# Editing a nanobody against a surface-adhesin protein E-like domain

The target was a surface-adhesin protein E-like domain-containing protein from Nitrospirota.

Target sequence: MLLALTLLQLWSVAPLCAEWLLVDRNDRAKVYVESETISRNGEVVSVWVLDDLKTAQTRGFSTFLSTRAQEEHDCVNKRFRLVAIERFAGNMGTGQSIYKKSGESHWAPIPRETMAQSVWKFVCGKK

Starting nanobody, numbered sequentially along the chain: EVQLVESGGGLVQPGGSLRLSCAASGFTLNGRILIGWVRRAPGKGEELVAYIYLGNGGTWYADSVKGRFTISADISKNTAYLQMNSLRVEDTAVYYCARWDYGGGSFDDDDYWGQGTLVTVSS

Predicted structure:
């Protein structure tokens, strides 16, 4: 078992891409997109987004410092939704995975002057 | 712990008015918070109707309600409102209050919606 984990780490160099591109930040967090996951289906764009938190958030007895979410962005109606989300104990998607959920959330609005707007503009090619 | 309680729905004639209230508890209305109203009409999906983002006071209205509906918030009462004027039959729906937190780049993944309040516009 330990030998298999060592061999897996040697093989993990195969995907050699820039995983996360910094899109925006504020006094609480940085937000990144994985640009190679951008996939357009009509007016909806799918992308993986990482939120990296300066201060841990706590829910129940669990704490996390980052989330990785698959988001769908509606480039016409300026809204987004989650398709999958995972919360991690460490920064930048590291450490233990402490929460995982799949399934479409409700559409969320994207107000001006938010990091959510910055992500939407980036993936939808808007200015 | 986080709760949103809608009130003010009911039956009204076309051209009438209603005021919906959304009382929040378990959190405070502050500059990270967006409060909005979503409606679901029979045979239709969810439509975002209006929101107010407390970070900058900005409001947004769907084209279908622009000029007729007004969203507001009273921070001292931890409550948001939707004033609905010049109501039409097409406004008939269950109206849900929803909360989003925009302080961290993405929102909470918890479902922070009220139970809904029915608005029926009929003569």
């Amino acid at each position: 078992m330990l030998l298999a984990l060592t061999l897996l780490q040697l093989w993990s160099v195969a995907p050699l891409c820039a995983e996360w591109l910094l899109v925006d930040r504020n006094d609480r967090a940085k937000v990144y997109v994985e640009s190679e996951t951008i996939s357009r289906n009509g007016e909806v764009v799918s992308v993986w987004v990482l939120d990296d938190l300066k201060t841990a958030q706590t829910r129940g007895f669990s704490t996390f410092l980052s989330t990785r979410a698959q988001e769908e962005h509606d480039c016409v109606n300026k809204r987004f939704r989650l398709v999958a989300i995972e919360r991690f104990a460490g920064n930048m998607g590291t450490g233990q995975s402490i929460y995982k959920k799949s399934g479409e959330s409700h559409w969320a609005p994207i107000p001006r002057e938010t990091m959510a707007q910055s992500v939407w503009k980036f993936v939808c090619g808007k200015k | 712990e986080v709760q949103l309680v809608e009130s003010g729905g009911g039956l009204v004639q076309p051209g009438g008015s209603l005021r919906l209230s959304c009382a929040a508890s378990g959190f405070t209305l502050n500059g990270r918070i967006l409060i909005g109203w979503v409606r679901r009409a029979p045979g239709k999906g969810e439509e975002l109707v209006a929101y107010i983002y407390l970070g900058n006071g900005g409001t947004w209205y769907a084209d279908s309600v622009k000029g007729r509906f007004t969203i507001s918030a009273d921070i001292s009462k931890n409550t948001a409102y939707l004033q609905m004027n010049s109501l039409r039959v097409e406004d008939t729906a269950v109206y849900y209050c929803a909360r989003w937190d925009y302080g961290g780049g993405s929102f909470d993944d918890d479902d922070y919606w009220g139970q809904g309040t029915l608005v029926t516009v009929s003569s």

Every structure and binding outcome here was predicted by computation, not measured.

## Mutant 1: Trp100Ile/Asp108Gln

With Trp100Ile/Asp108Gln in the binder's CDR3, predicted affinity fell sharply, and the starting design remained the incumbent. Trp100 had rested against target Ala108 and Pro109, while Asp108 had formed a salt bridge with target Arg59. The mutant could not be placed reliably on the target. Losing the broad ring, the charge or both may have been responsible.

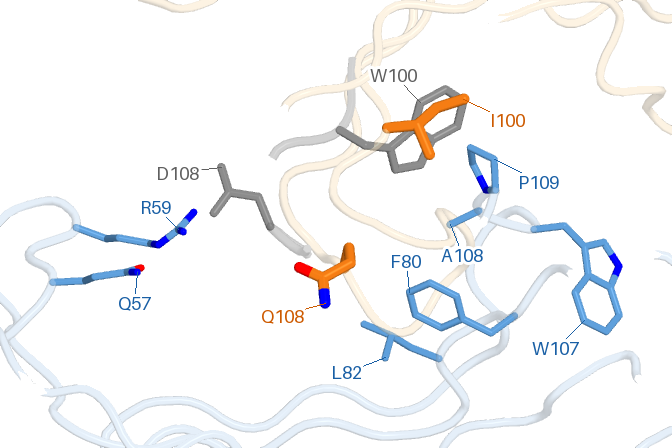
Trp100Ile/Asp108Gln laid onto the earlier pose, with old side chains gray, new ones orange, and target residues including Arg59, Ala108 and Pro109 blue. These views use one predicted model apiece and draw its polar contacts as dashes; the discussion ignores those that don't recur across predictions.

## Mutant 2: Gly105Asp

Gly105Asp, in CDR3, was disfavored by the calculation. The glycine had only grazed target Asp51, Met115 and Ala116. Aspartate formed a salt bridge with target Arg28, and binder Asp109 gained a hydrogen bond to target Tyr99. The cost of bringing a carboxylate near target Asp51 may have outweighed these gains.

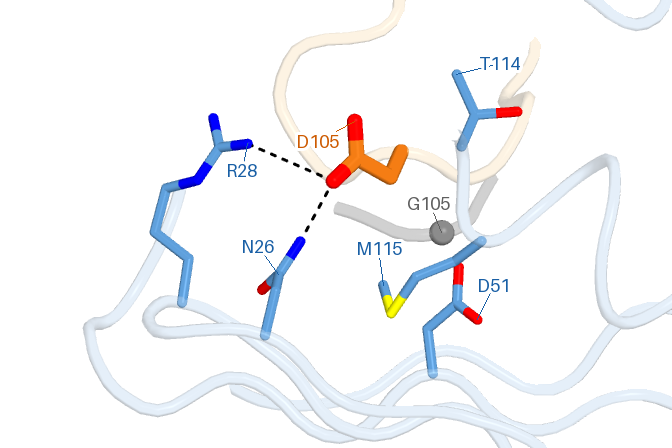
Gly105Asp with target Arg28, Asp51 and Met115.

## Mutant 3: Gly105Lys

Gly105Lys put a positive charge at the same position, and computed binding went down. Lysine paired with target Asp51 and Glu71, but the binder shifted. Its Ser106 traded a hydrogen bond to target Asp51 for one to Arg59, and its Phe107 left target Phe80 and Ala108 for Val83 and Ile85. The long side chain apparently found complementary charges only by displacing its neighbors.

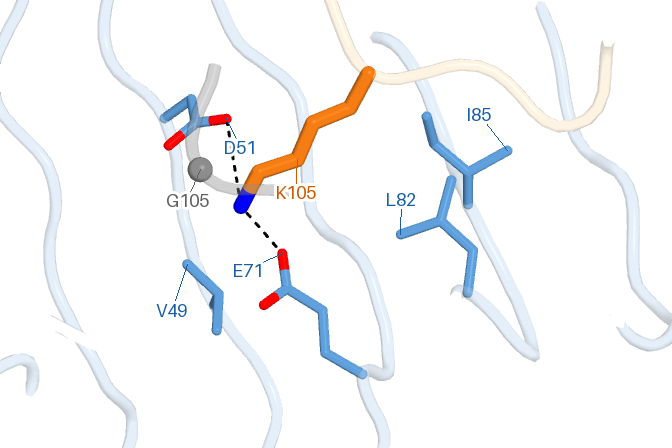
Gly105Lys with target Asp51, Glu71 and Leu82, the old binder laid onto the new pose.

## Mutant 4: Tyr102Ala

The CDR3 edit Tyr102Ala was computed to be highly unfavorable. Tyrosine had lain against target Phe80, Pro111 and Ala116 and hydrogen-bonded to the backbone of Pro109. Alanine offers neither a ring nor a hydroxyl, and no dependable binding geometry emerged, suggesting that the tyrosine anchored the loop.

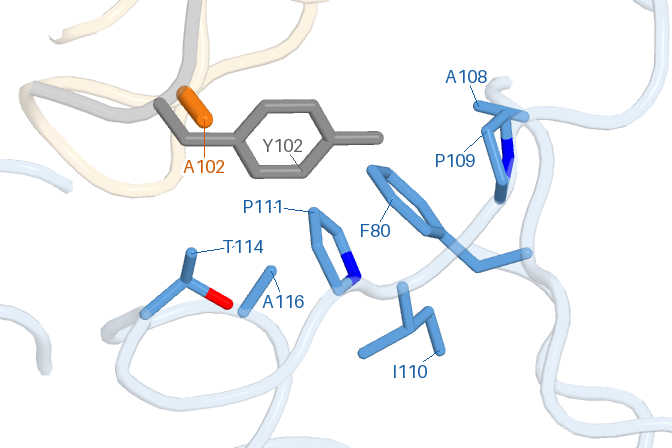
Tyr102Ala with target Phe80, Pro109, Pro111 and Ala116.

## Mutant 5: Phe107Trp/Asp109Phe

After the CDR3 edits Phe107Trp/Asp109Phe, predicted affinity fell. Tryptophan met the same target residues as Phe107 had: Phe80, Leu82 and Ala108. Binder Phe109 spread across a target patch including Leu82, Ile85 and Lys101, but lacked the aspartate's salt bridge to target Arg87. Either the extra bulk or the lost charge pair could explain the result.

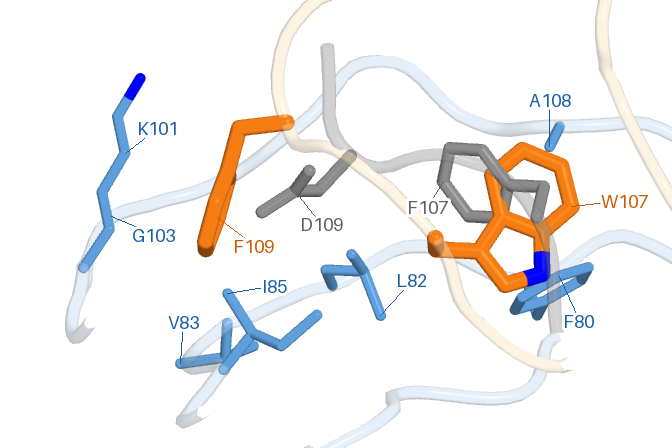
Phe107Trp/Asp109Phe with target Phe80, Leu82, Ile85 and Lys101.

## Mutant 6: Gly105Ser

With Gly105Ser in CDR3, predicted affinity rose, and this mutant became the incumbent. Where glycine had made little contact, serine nestled against target Val31 and Met115 and hydrogen-bonded to target Asp51 through both backbone and side chain. Binder Ser106 gave up its own bond to that aspartate. A small, neutral hydrogen-bond donor seemed to suit this acidic site better than either charged residue had.

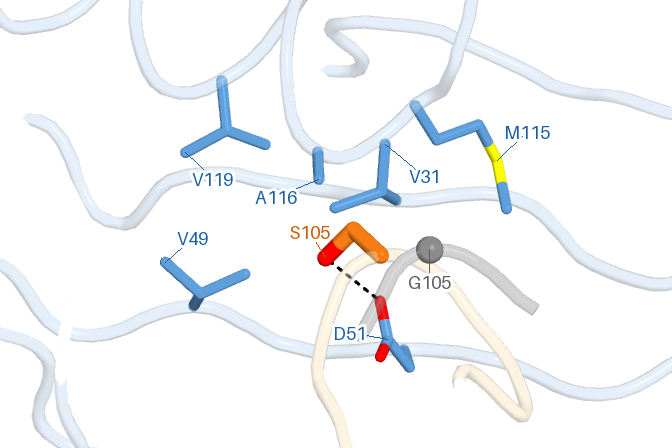
Gly105Ser with target Val31, Asp51 and Met115.

## Mutant 7: Gly103Tyr/Phe107Ile

The CDR3 pair Gly103Tyr/Phe107Ile was favored by the calculation and joined Gly105Ser in the incumbent. Gly103 had offered a backbone hydrogen bond to target Gln57, whereas tyrosine laid its side chain against Gln57 and Phe64. Ile107 kept the nonpolar contacts with target Phe80, Leu82 and Ala108.

The charges around target Arg59 also rearranged. Binder Arg32 left this like-charged neighbor and hydrogen-bonded to target Gln57, while binder Asp109 and Asp110 replaced Asp101 as partners of Arg59. Added packing and reduced repulsion may both have helped, but neither edit could be credited alone.

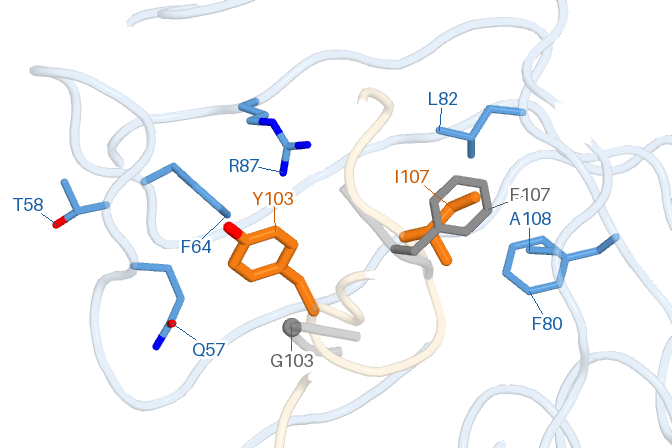
Gly103Tyr/Phe107Ile with target Gln57, Phe64, Phe80 and Leu82.

## Mutant 8: Tyr103Arg/Ile107Tyr

When the same positions received Tyr103Arg/Ile107Tyr, computed binding went down. Arg103 still touched target Phe64 and bonded to the backbone of Thr58, but binder Arg32 lost its bond to target Gln57. Tyr107 retained isoleucine's contacts and added hydrogen bonds to target Leu82, Ser105 and His106. These largely richer contacts did not explain the decline, although a new positive charge in the region of target Arg59 might have contributed.

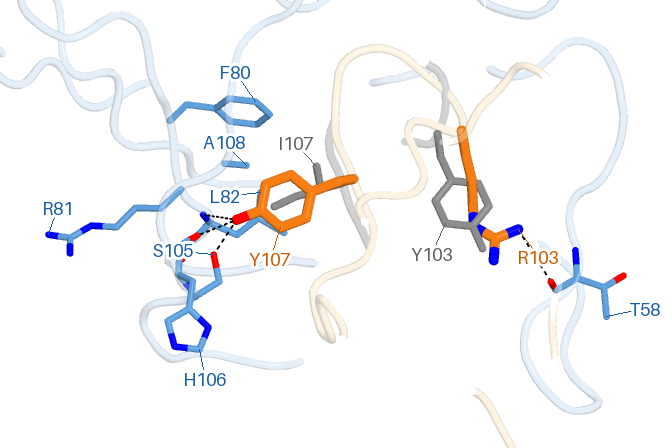
Tyr103Arg/Ile107Tyr with target Thr58, Leu82, Ser105 and His106.

## Mutant 9: Tyr102Val

Tyr102Val, in CDR3, was strongly disfavored by the calculation. The tyrosine's contacts with target Phe80, Pro111 and the Pro109 backbone vanished, and valine found no lasting partner. Neighboring binder Tyr103 also lost touch with target Gln57. Taken with the alanine mutant, this suggested that a short nonpolar side chain could not replace tyrosine's reach and hydrogen bonding.

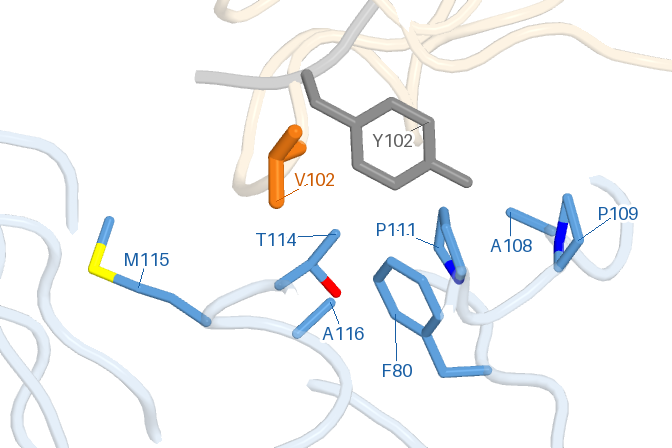
Tyr102Val with target Phe80, Pro109 and Pro111.

## Mutant 10: Leu34Phe/Gly104Ser

Leu34Phe/Gly104Ser altered CDR1 and CDR3 together, and predicted affinity fell steeply. Leu34 had sat against target Pro109 and Pro111, while Gly104 had brushed target Ala29, Asp51, Leu53 and Met115. Both edits added bulk, so crowding was plausible, but the modelled complex was too uncertain to locate a cause.

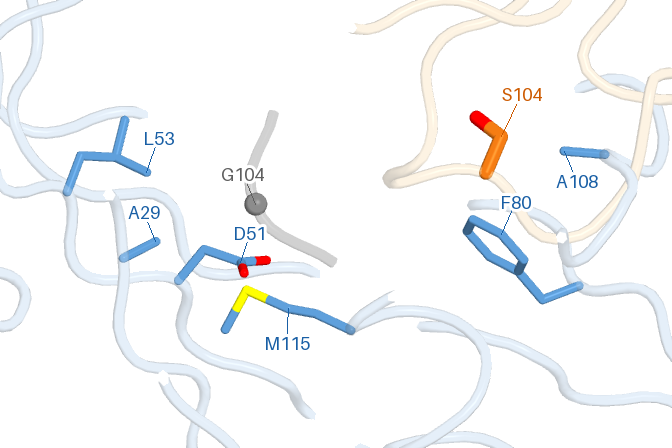
Gly104Ser laid onto the earlier pose, with target Ala29, Asp51, Leu53 and Met115.

## Mutant 11: Tyr103Ser/Ile107Phe

The CDR3 combination Tyr103Ser/Ile107Phe was computed to be unfavorable. Serine only skimmed target Gln57 and Phe64, where tyrosine had packed, while the restored Phe107 still covered target Phe80, Leu82 and Ala108. Binder Arg32 again lay near target Arg59, which lost its salt bridge to binder Asp109. Much of the rearrangement in mutant 7 was thus undone, though the edits' separate effects remained unknown.

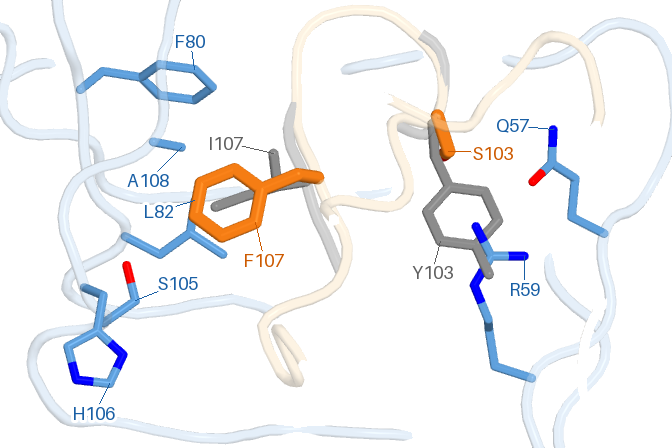
Tyr103Ser/Ile107Phe with target Gln57, Arg59, Phe80 and Leu82.

## Mutant 12: Ser105Asp

With Ser105Asp in CDR3, computed binding went down by a wide margin. Aspartate kept the backbone hydrogen bond to target Asp51 but lost the one made by serine's hydroxyl, and its charge sat close to target Asp51 and Glu71. Binder Ser106 also lost its bond to that glutamate. Repulsion among carboxylates was the likely cause, consistent with mutant 2.

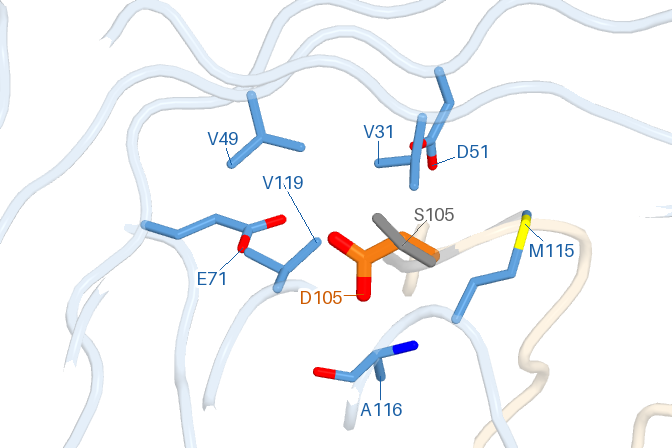
Ser105Asp with target Val31, Asp51, Glu71 and Ala116.

## Mutant 13: Tyr51Asp/Tyr53Phe

The CDR2 edits Tyr51Asp/Tyr53Phe brought a large fall in predicted affinity. Binder Tyr51 had covered target Pro109 and Pro111 and hydrogen-bonded to the Ile110 backbone, while binder Tyr53 had leaned on target Pro111 and Thr114. The mutant's position on the target was unresolved. Aromatic rings pack well against proline, making Tyr51Asp the more drastic edit chemically, but it was not tested alone.

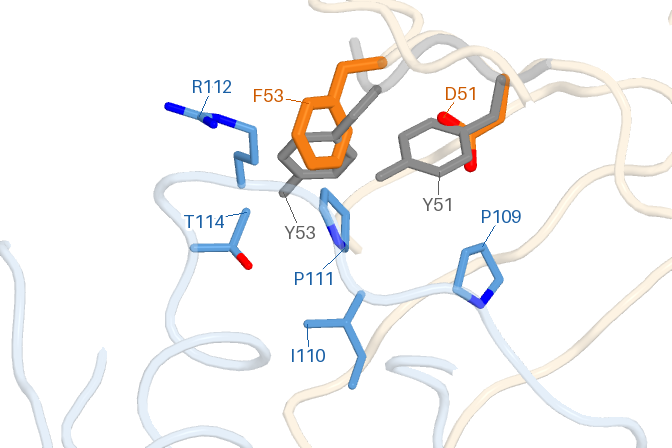
Tyr51Asp/Tyr53Phe laid onto the earlier pose, with target Pro109, Ile110, Pro111 and Thr114.

## Mutant 14: Tyr53Trp/Asp108Glu

Tyr53Trp/Asp108Glu, spanning CDR2 and CDR3, was disfavored by the calculation. Trp53 preserved the contacts with target Pro111 and Thr114. Glu108 preserved the salt bridges to target Arg59 and Arg87, though it no longer packed against Arg59. Binder Asn56 lost its hydrogen bond to the backbone of target Arg112, hinting that larger side chains could disturb the fit even when their chemistry was conserved.

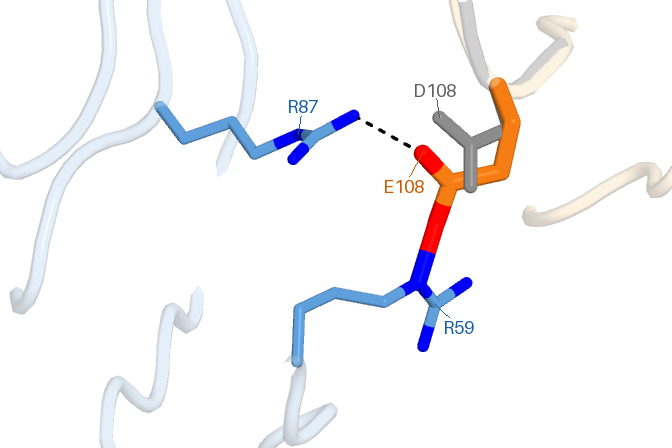
Asp108Glu with target Arg59 and Arg87.

## Mutant 15: Tyr103His

The CDR3 edit Tyr103His left predicted affinity essentially unchanged, and the incumbent was kept. Histidine touched target Thr67 instead of Gln57 and Phe64. Target Arg59 paired with binder Asp101 rather than Asp109 and Asp110, and again lay near binder Arg32. Neither the Phe64 contact nor that exact arrangement of charges therefore appeared essential.

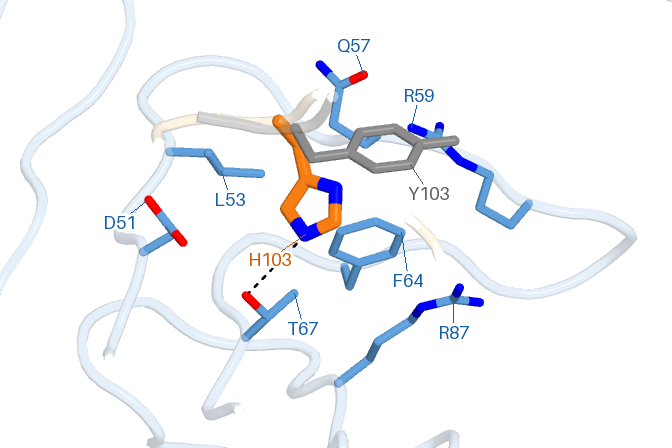
Tyr103His with target Gln57, Arg59, Phe64 and Thr67.

## The resulting design

The best design overall was mutant 7, carrying Gly103Tyr/Gly105Ser/Phe107Ile. Its predicted affinity was far above that of the start, and its interface was modelled with confidence.

Final sequence: EVQLVESGGGLVQPGGSLRLSCAASGFTLNGRILIGWVRRAPGKGEELVAYIYLGNGGTWYADSVKGRFTISADISKNTAYLQMNSLRVEDTAVYYCARWDYYGSSIDDDDYWGQGTLVTVSS

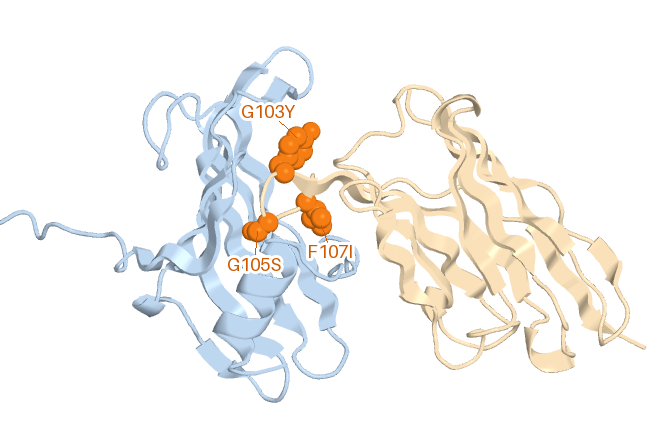
The whole final complex, with the target pale blue, the binder pale orange and the side chains that differ from the start as orange spheres.

## What the predictions favored

The predictions favored covering target Pro109 and Pro111 with aromatic and nonpolar side chains. Binder Tyr102 had the clearest support, since both of its replacements were very costly. Binder Leu34, Tyr51, Tyr53 and Trp100 shared that surface, although they were edited only in pairs.

At binder position 105, the calculation preferred serine, small and able to donate a hydrogen bond to target Asp51. Tyrosine and histidine served about equally at binder position 103, alongside a compact, nonpolar Ile107 against target Phe80 and Leu82. Binder Asp108, Asp109 and Asp110 complemented the basic patch of target Arg59, Arg87 and Lys101.

The predictions argued against a short side chain at binder position 102 and against either charge at 105. More tentatively, they disfavored combinations that removed acidic CDR3 residues or enlarged side chains that already fitted, even when new contacts appeared.